The target is the phage head-tail adapter protein, with this sequence: MMAFNLLKPTSNGENELGQEIFEYKQVAVFLGYMDMLDGSESTDKLANIADSTHVILTKDRTVNAEIEDKIEVNGKTYEVTYVDDPVNIGHHLEIYVKGAH

We start from this 94-residue minibinder: GDRILSKKEIRAEFKAIFDLLFNLMDLAELYKLPDDEQMGIDMLKSFKKKVEATPQEGMAKLFRNMRKDLKKAAKKVKKEAKEAAAANGGKPPN

Computed backbone of the complex, before any changes:
């Protein structure tokens, strides 16, 4: 079981054109398991999952992970591509991520 | 056959079974059993697929089969954890 840092884009003012500037800041730490995907999970509904390299499994329902959030673990940063609540029961989350560069 | 579970009963049984799965993965991780940890992850993924593919009237049988699989896996992991503890003075390996 690993500790994951959830990073969210946070507004850091505007540039001279009035465009919002964002920084990623850590907003939570949660526990879970990470597994590598082999690409067999891909379907039409799951196009975001087809881009994903890993899935994070967590019972922590307080984690408000959203698409384009970042997750940092073991010095590596991943981008959230999809968040699944299996069978919509509210027991655990499957957070799909892809490697960030 | 089995009786048809209500949606409320299905929700409760799903939560109970998946709690047991996470507890099994936690035990495997604590005792440094990476193959058993991966087995638990694979079971979780497989169980999720089966629940999504099974109509409501088949859920009682599905959950009973899942509990049989969990019981076997738990026996295996507990035995291996006990063996790992015996090799490390009765404590989990670091």

All the structures and outcomes here are computed predictions, and none has been checked by experiment.

Our first candidate carries F22L and E29F, and it is predicted to underperform the starting design. Both positions are on the binder's first helix. Phe22 rests against the target's Tyr33, Leu57, Thr58, Lys59, His91 and His92, whereas leucine reaches only Lys59 and His92. Position 29 touches the target's Met1 either way. Some contacts form nearby, but the binder's Phe18 and Asp19 let go of the target's His91. Losing the broad ring at 22 is a plausible cause, though we can't separate the two changes. We keep neither.

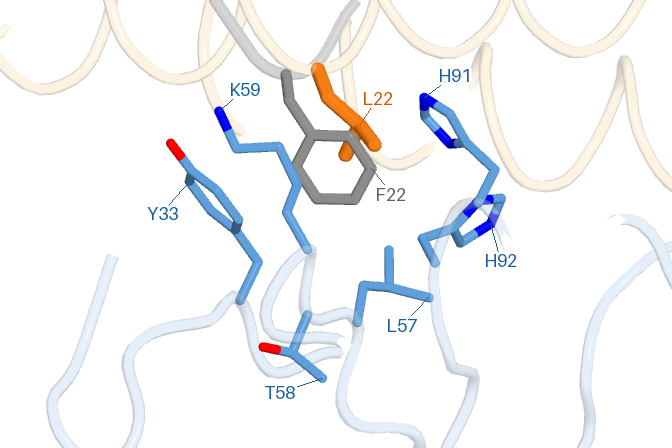
F22L, with the old side chain in gray, the new one in orange, and the target's Tyr33, Leu57, Thr58, Lys59, His91 and His92 in blue. Dashes in these pictures mark polar contacts in a single prediction; the text goes by what most predictions agree on, which may be fewer bonds.

After D26V and E29W, the binder is expected to show a large loss in affinity relative to the start. Asp26, on the first helix, hydrogen bonds to the target's Tyr33, which a valine side chain cannot do, and tryptophan brings considerable bulk next to the target's Met1. Either could matter, but this candidate has no reliable bound structure to inspect.

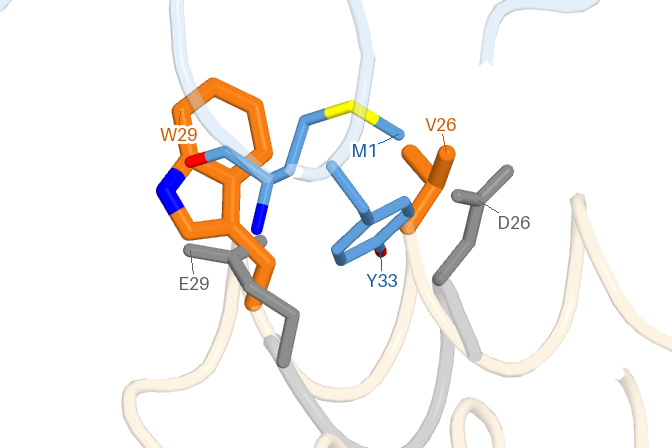
D26V and E29W beside the target's Met1 and Tyr33.

Swap in F18W and the binder is predicted to bind much like the start. Phe18, on the first helix, lies against the target's His91 and His92, and tryptophan does the same. The site seems to accept a larger aromatic ring without rewarding it, so phenylalanine stays.

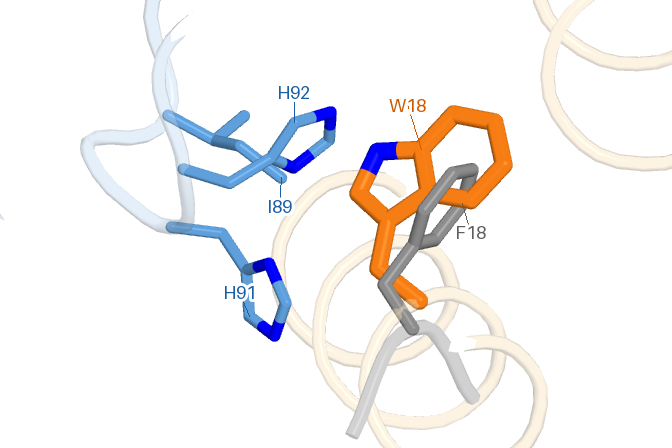
F18W with the target's Ile89, His91 and His92.

On the second helix, the pair E37I and K48E is predicted to underperform the start by a wide margin. The binder's Glu37 leans on the target's Tyr33, while its Lys48 forms salt bridges with the target's Asp84 and Glu94. Neither replacement holds a steady contact, and the binder sits differently on the target. An acid facing acids suggests repulsion, although the change at 37 may share the blame.

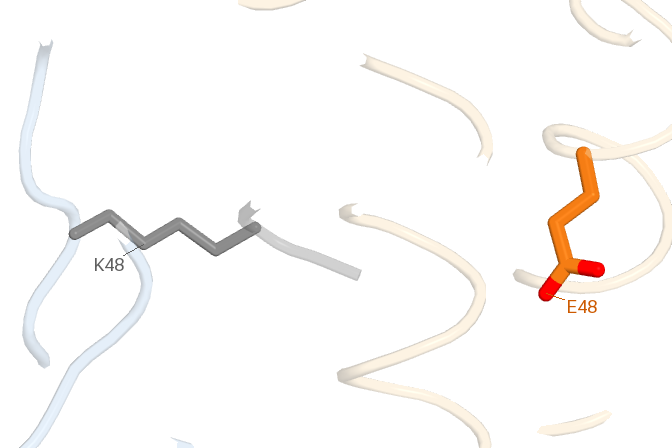
K48E, with the old binder laid onto the new pose and no target residue near enough to draw.

After R11K and K45R, the binder shows a predicted gain in affinity over the start. On the first helix, Lys11 still touches the target's Ile89 but gives up arginine's hydrogen bond to that residue's backbone. On the second, Arg45 keeps lysine's salt bridge to the target's Asp35, adds one to Glu41, and packs against Asp35 and Val55. Arginine's longer reach and broad charged tip probably suit this acidic patch, though neither change is tested alone. We carry both forward as the best design so far.

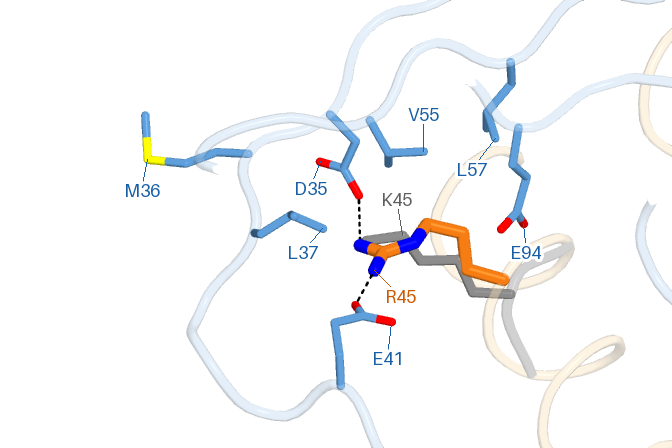
K45R among target residues including Asp35, Glu41, Val55 and Leu57.

Put in F22H and we end up with a far weaker predicted binder. Of the target surface that Phe22 covers, from Tyr33 across Leu57 to His92, histidine retains only Lys59. It is aromatic too, but smaller and more polar, so simply having a ring appears to be insufficient.

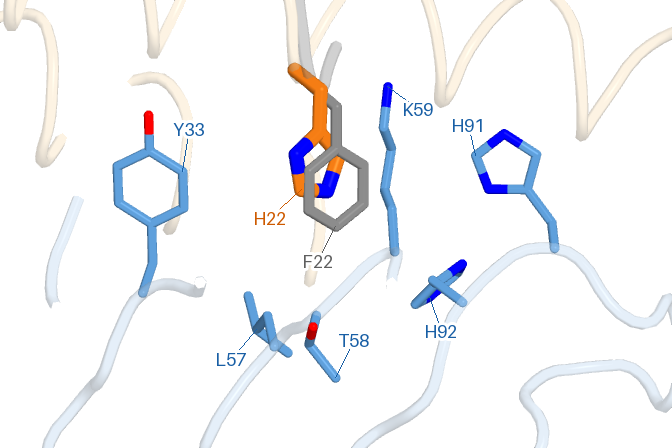
F22H with the target's Tyr33, Leu57, Thr58, Lys59, His91 and His92.

The candidate with D26E is predicted to match the best design so far. Here the binder's Asp26 hydrogen bonds to the target's Tyr33 and forms a salt bridge with its Lys59. The longer glutamate only grazes Tyr33, and some packing on the target's Leu57 goes, while the binder's Glu29 gains a hydrogen bond to the backbone of the target's Met1. The contacts don't readily explain the tie, and we keep aspartate.

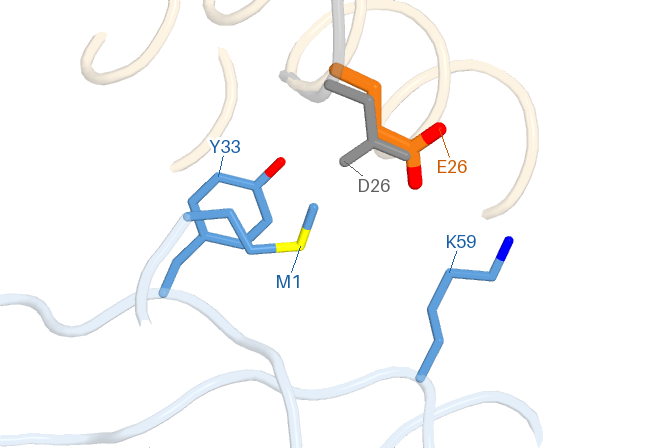
D26E near the target's Met1, Tyr33 and Lys59.

After F22N, we see a large loss in computed affinity relative to the best design so far, and the binder can't be placed with confidence. Asparagine is short and polar, and presumably cannot replace the flat, nonpolar face that phenylalanine offers the target's Tyr33, Leu57 and their neighbours.

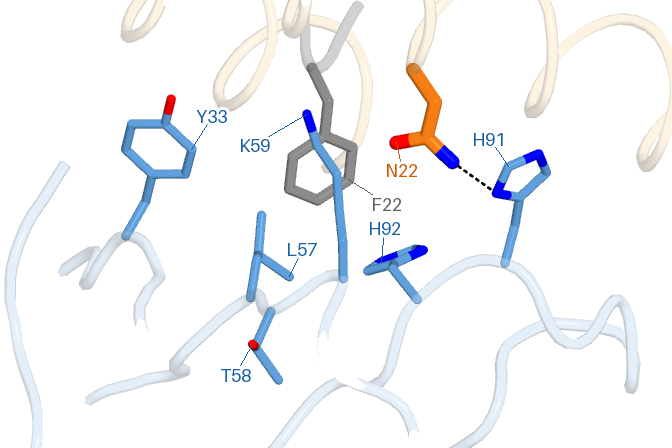
F22N amid the target's Tyr33, Leu57, Thr58, Lys59, His91 and His92.

Swap in F22V and V51L and the predicted binding ends up far weaker than that of the best design so far. Val51, on the binder's second helix, ordinarily touches the target's Val87, but no dependable arrangement emerges for this candidate. Valine at 22 keeps the nonpolar character and loses the ring's reach, which fits the earlier results there. The larger residue at 51 could also contribute.

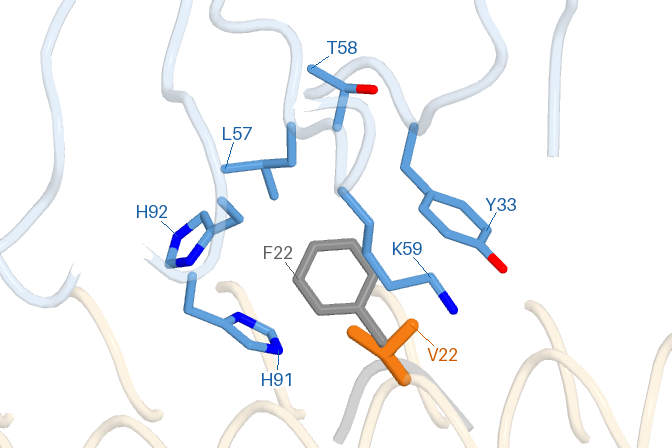
F22V shown against the target's Tyr33, Leu57, Thr58, Lys59, His91 and His92.

With K48L, the candidate is predicted to underperform the best design so far. Leucine packs against the target's Pro86 and Glu94, as lysine does, but it cannot make the salt bridges to Asp84 and Glu94 or the hydrogen bond to Tyr96. The binder's Phe22 also slips off the target's His91 and His92. Position 48 seems to need a polar tip as well as packing.

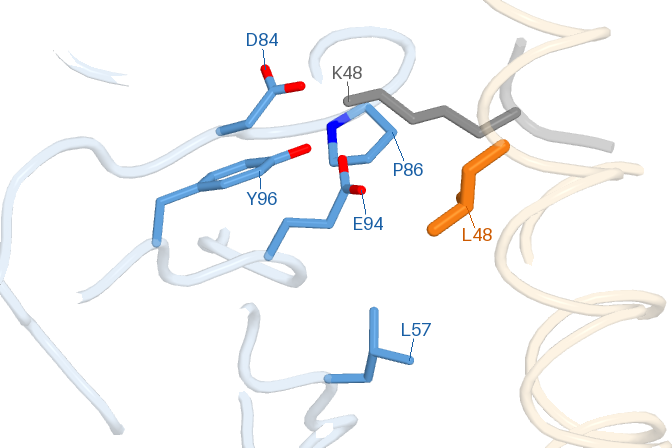
K48L with the target's Leu57, Asp84, Pro86, Glu94 and Tyr96.

After F18I, the binder is expected to lose affinity relative to the best design so far. In that design, Phe18 spans the target's loop residues Val87, Ile89, His91 and His92. Isoleucine holds only Ile89 and His91. Since tryptophan is tolerated here, the likely requirement is a broad aromatic surface, which a compact, branched side chain lacks.

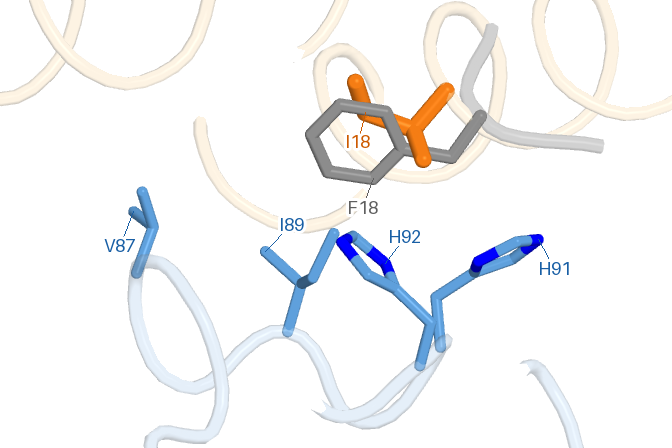
F18I beside the target's Val87, Ile89, His91 and His92.

Bring in E29S and we have a stronger predicted binder. Glu29, on the first helix, merely rests on the target's Met1, while serine hydrogen bonds to its backbone. The binder's Asp26 now touches Met1 too, although Arg45 loses its packing on the target's Asp35. A small polar side chain may let this part of the helix settle closer. Ser29 joins Lys11 and Arg45 in the best design so far.

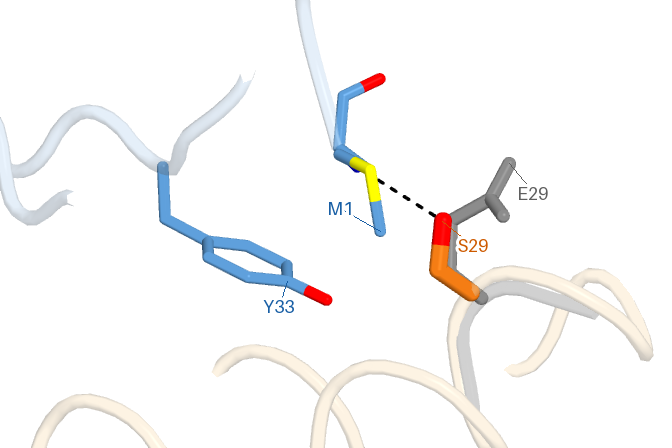
E29S next to the target's Met1 and Tyr33.

The combination of F18I and F22K is predicted to fall far below that design, with no trustworthy placement on the target. It removes both rings that cover the target's His91 and His92, and puts a positive charge near the target's Lys59. F18I is already unfavorable alone, and lysine at 22 probably adds to the damage.

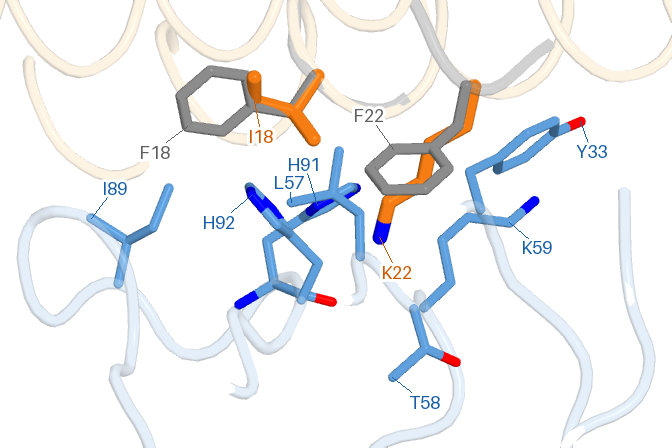
F22K and F18I, laid onto the earlier design's pose, with target residues including Tyr33, Lys59, Ile89, His91 and His92.

After K48Q, predicted affinity is about level with the best design so far. Glutamine gives up the salt bridges to the target's Asp84 and Glu94, but stays against Pro86 and hydrogen bonds to Glu94. It also removes a positive charge from beside the target's own Lys45. Compare this with leucine, and it appears that a neutral residue can serve if it donates a hydrogen bond. We stay with Lys48.

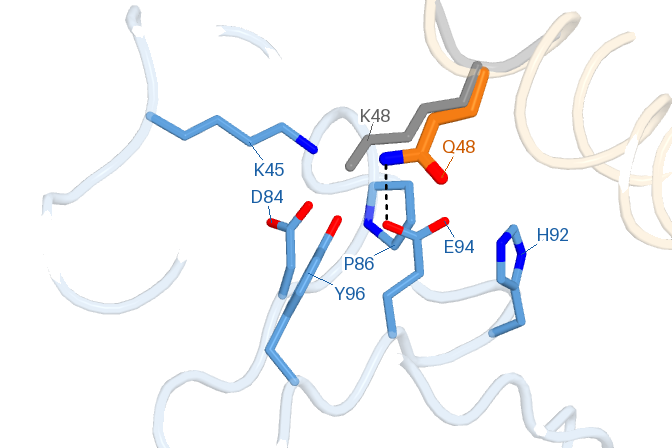
K48Q with the target's Lys45, Asp84, Pro86, His92, Glu94 and Tyr96.

Swap in K49T and the modelled binding ends up much like that of the best design so far. Lys49, on the second helix, only brushes the target's Ser40, and threonine makes no lasting contact. There seems to be little at stake here in this design, and lysine remains.

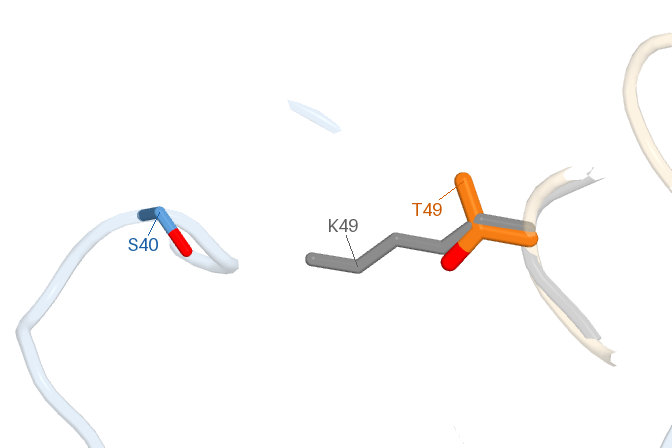
K49T near the target's Ser40.

The candidate with V51G is predicted to outperform the best design so far. Glycine hardly reaches the target's Val87, where valine was packed, but other binder residues move in. Phe18 now touches Val87, Glu52 hydrogen bonds to its backbone, and Arg45 lies against the target's Leu57. Glycine usually costs a helix some stability, so perhaps the extra room allows a closer fit against this loop. We carry Gly51 forward.

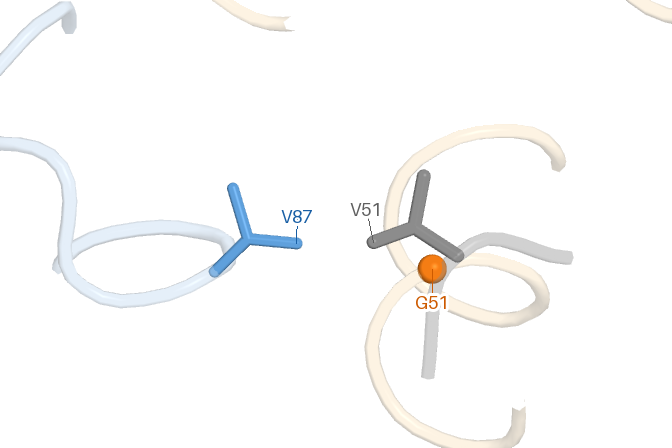
V51G beside the target's Val87.

After M25V and E52Y, the binder is expected to show a steep drop in affinity from the best design so far. Met25, on the first helix, packs against the target's Tyr33 and hydrogen bonds to it through the binder's backbone. Glu52, on the second, bonds to the backbone of the target's Val87 and forms a salt bridge with the target's Lys45. Valine shortens one side chain and tyrosine removes the other's charge, but without a credible bound structure we can't say which matters more.

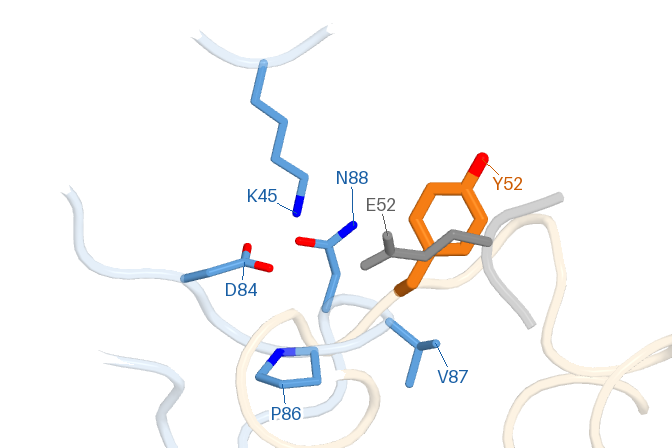
E52Y, laid onto the earlier design's pose, with the target's Lys45, Asp84, Pro86, Val87 and Asn88.

Put in D42K and the binder is predicted to bind about as well as the best design so far. Asp42, on the second helix, sits close to the like charge of the target's Asp35, and lysine turns that into a salt bridge. Meanwhile, the binder's Ile41 and Arg45 come off the target's Leu57, and its Leu44 comes off the target's His92. The lost packing may cancel the better charge pairing, and we leave Asp42 in place.

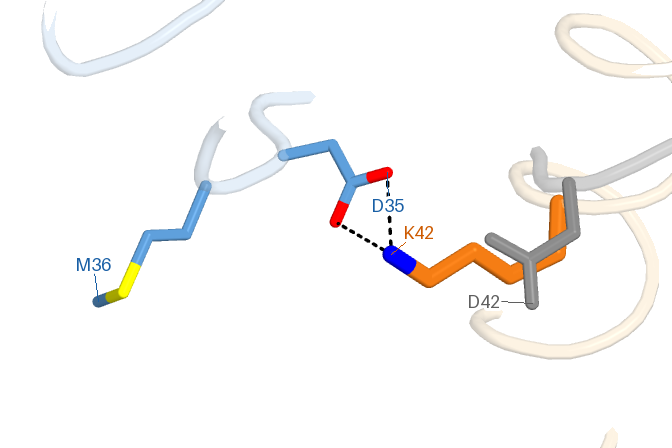
D42K with the target's Asp35 and Met36.

The best design overall therefore carries R11K, K45R, E29S and V51G. It is predicted to bind far better than the start, and its interface is modelled with confidence. Here is its sequence: GDRILSKKEIKAEFKAIFDLLFNLMDLASLYKLPDDEQMGIDMLRSFKKKGEATPQEGMAKLFRNMRKDLKKAAKKVKKEAKEAAAANGGKPPN

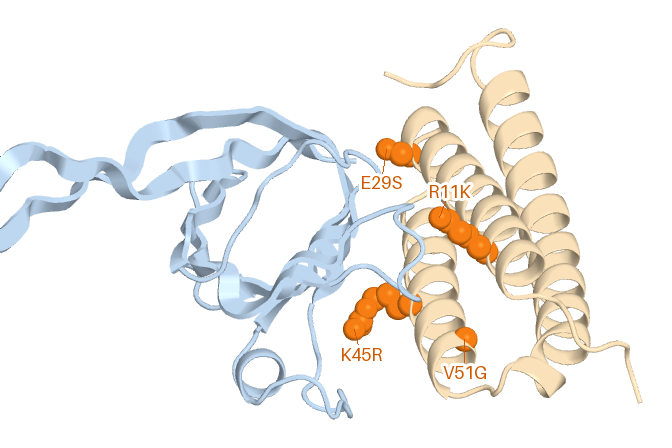
The whole final complex, with the target in pale blue, the binder in pale orange, and the side chains that differ from the start as orange spheres.

So what does this target want from a binder? On the first helix, the predictions favor broad aromatic side chains: phenylalanine at 22, spanning the target's Tyr33, Leu57, His91 and His92, and phenylalanine or tryptophan at 18, against those same histidines. The binder's Met25 and Asp26 hold the target's Tyr33, though glutamate also serves at 26.

On the second helix, they favor side chains that pair with the target's acids. That means lysine or glutamine at 48, facing Glu94, and probably arginine at 45, facing Asp35 and Glu41, although that arginine is only seen together with Lys11. Toward the edges they favor small residues, with serine at 29 beside the target's Met1 and glycine at 51 beside its Val87.

The predictions argue against smaller or polar residues at 22, isoleucine at 18, and a purely nonpolar residue at 48. Paired changes also suggest caution with an acid at 48, bulky rings at 29, and replacing Met25 and Glu52 together. And as position 42 suggests, an added salt bridge may bring no predicted gain if the packing around it is lost.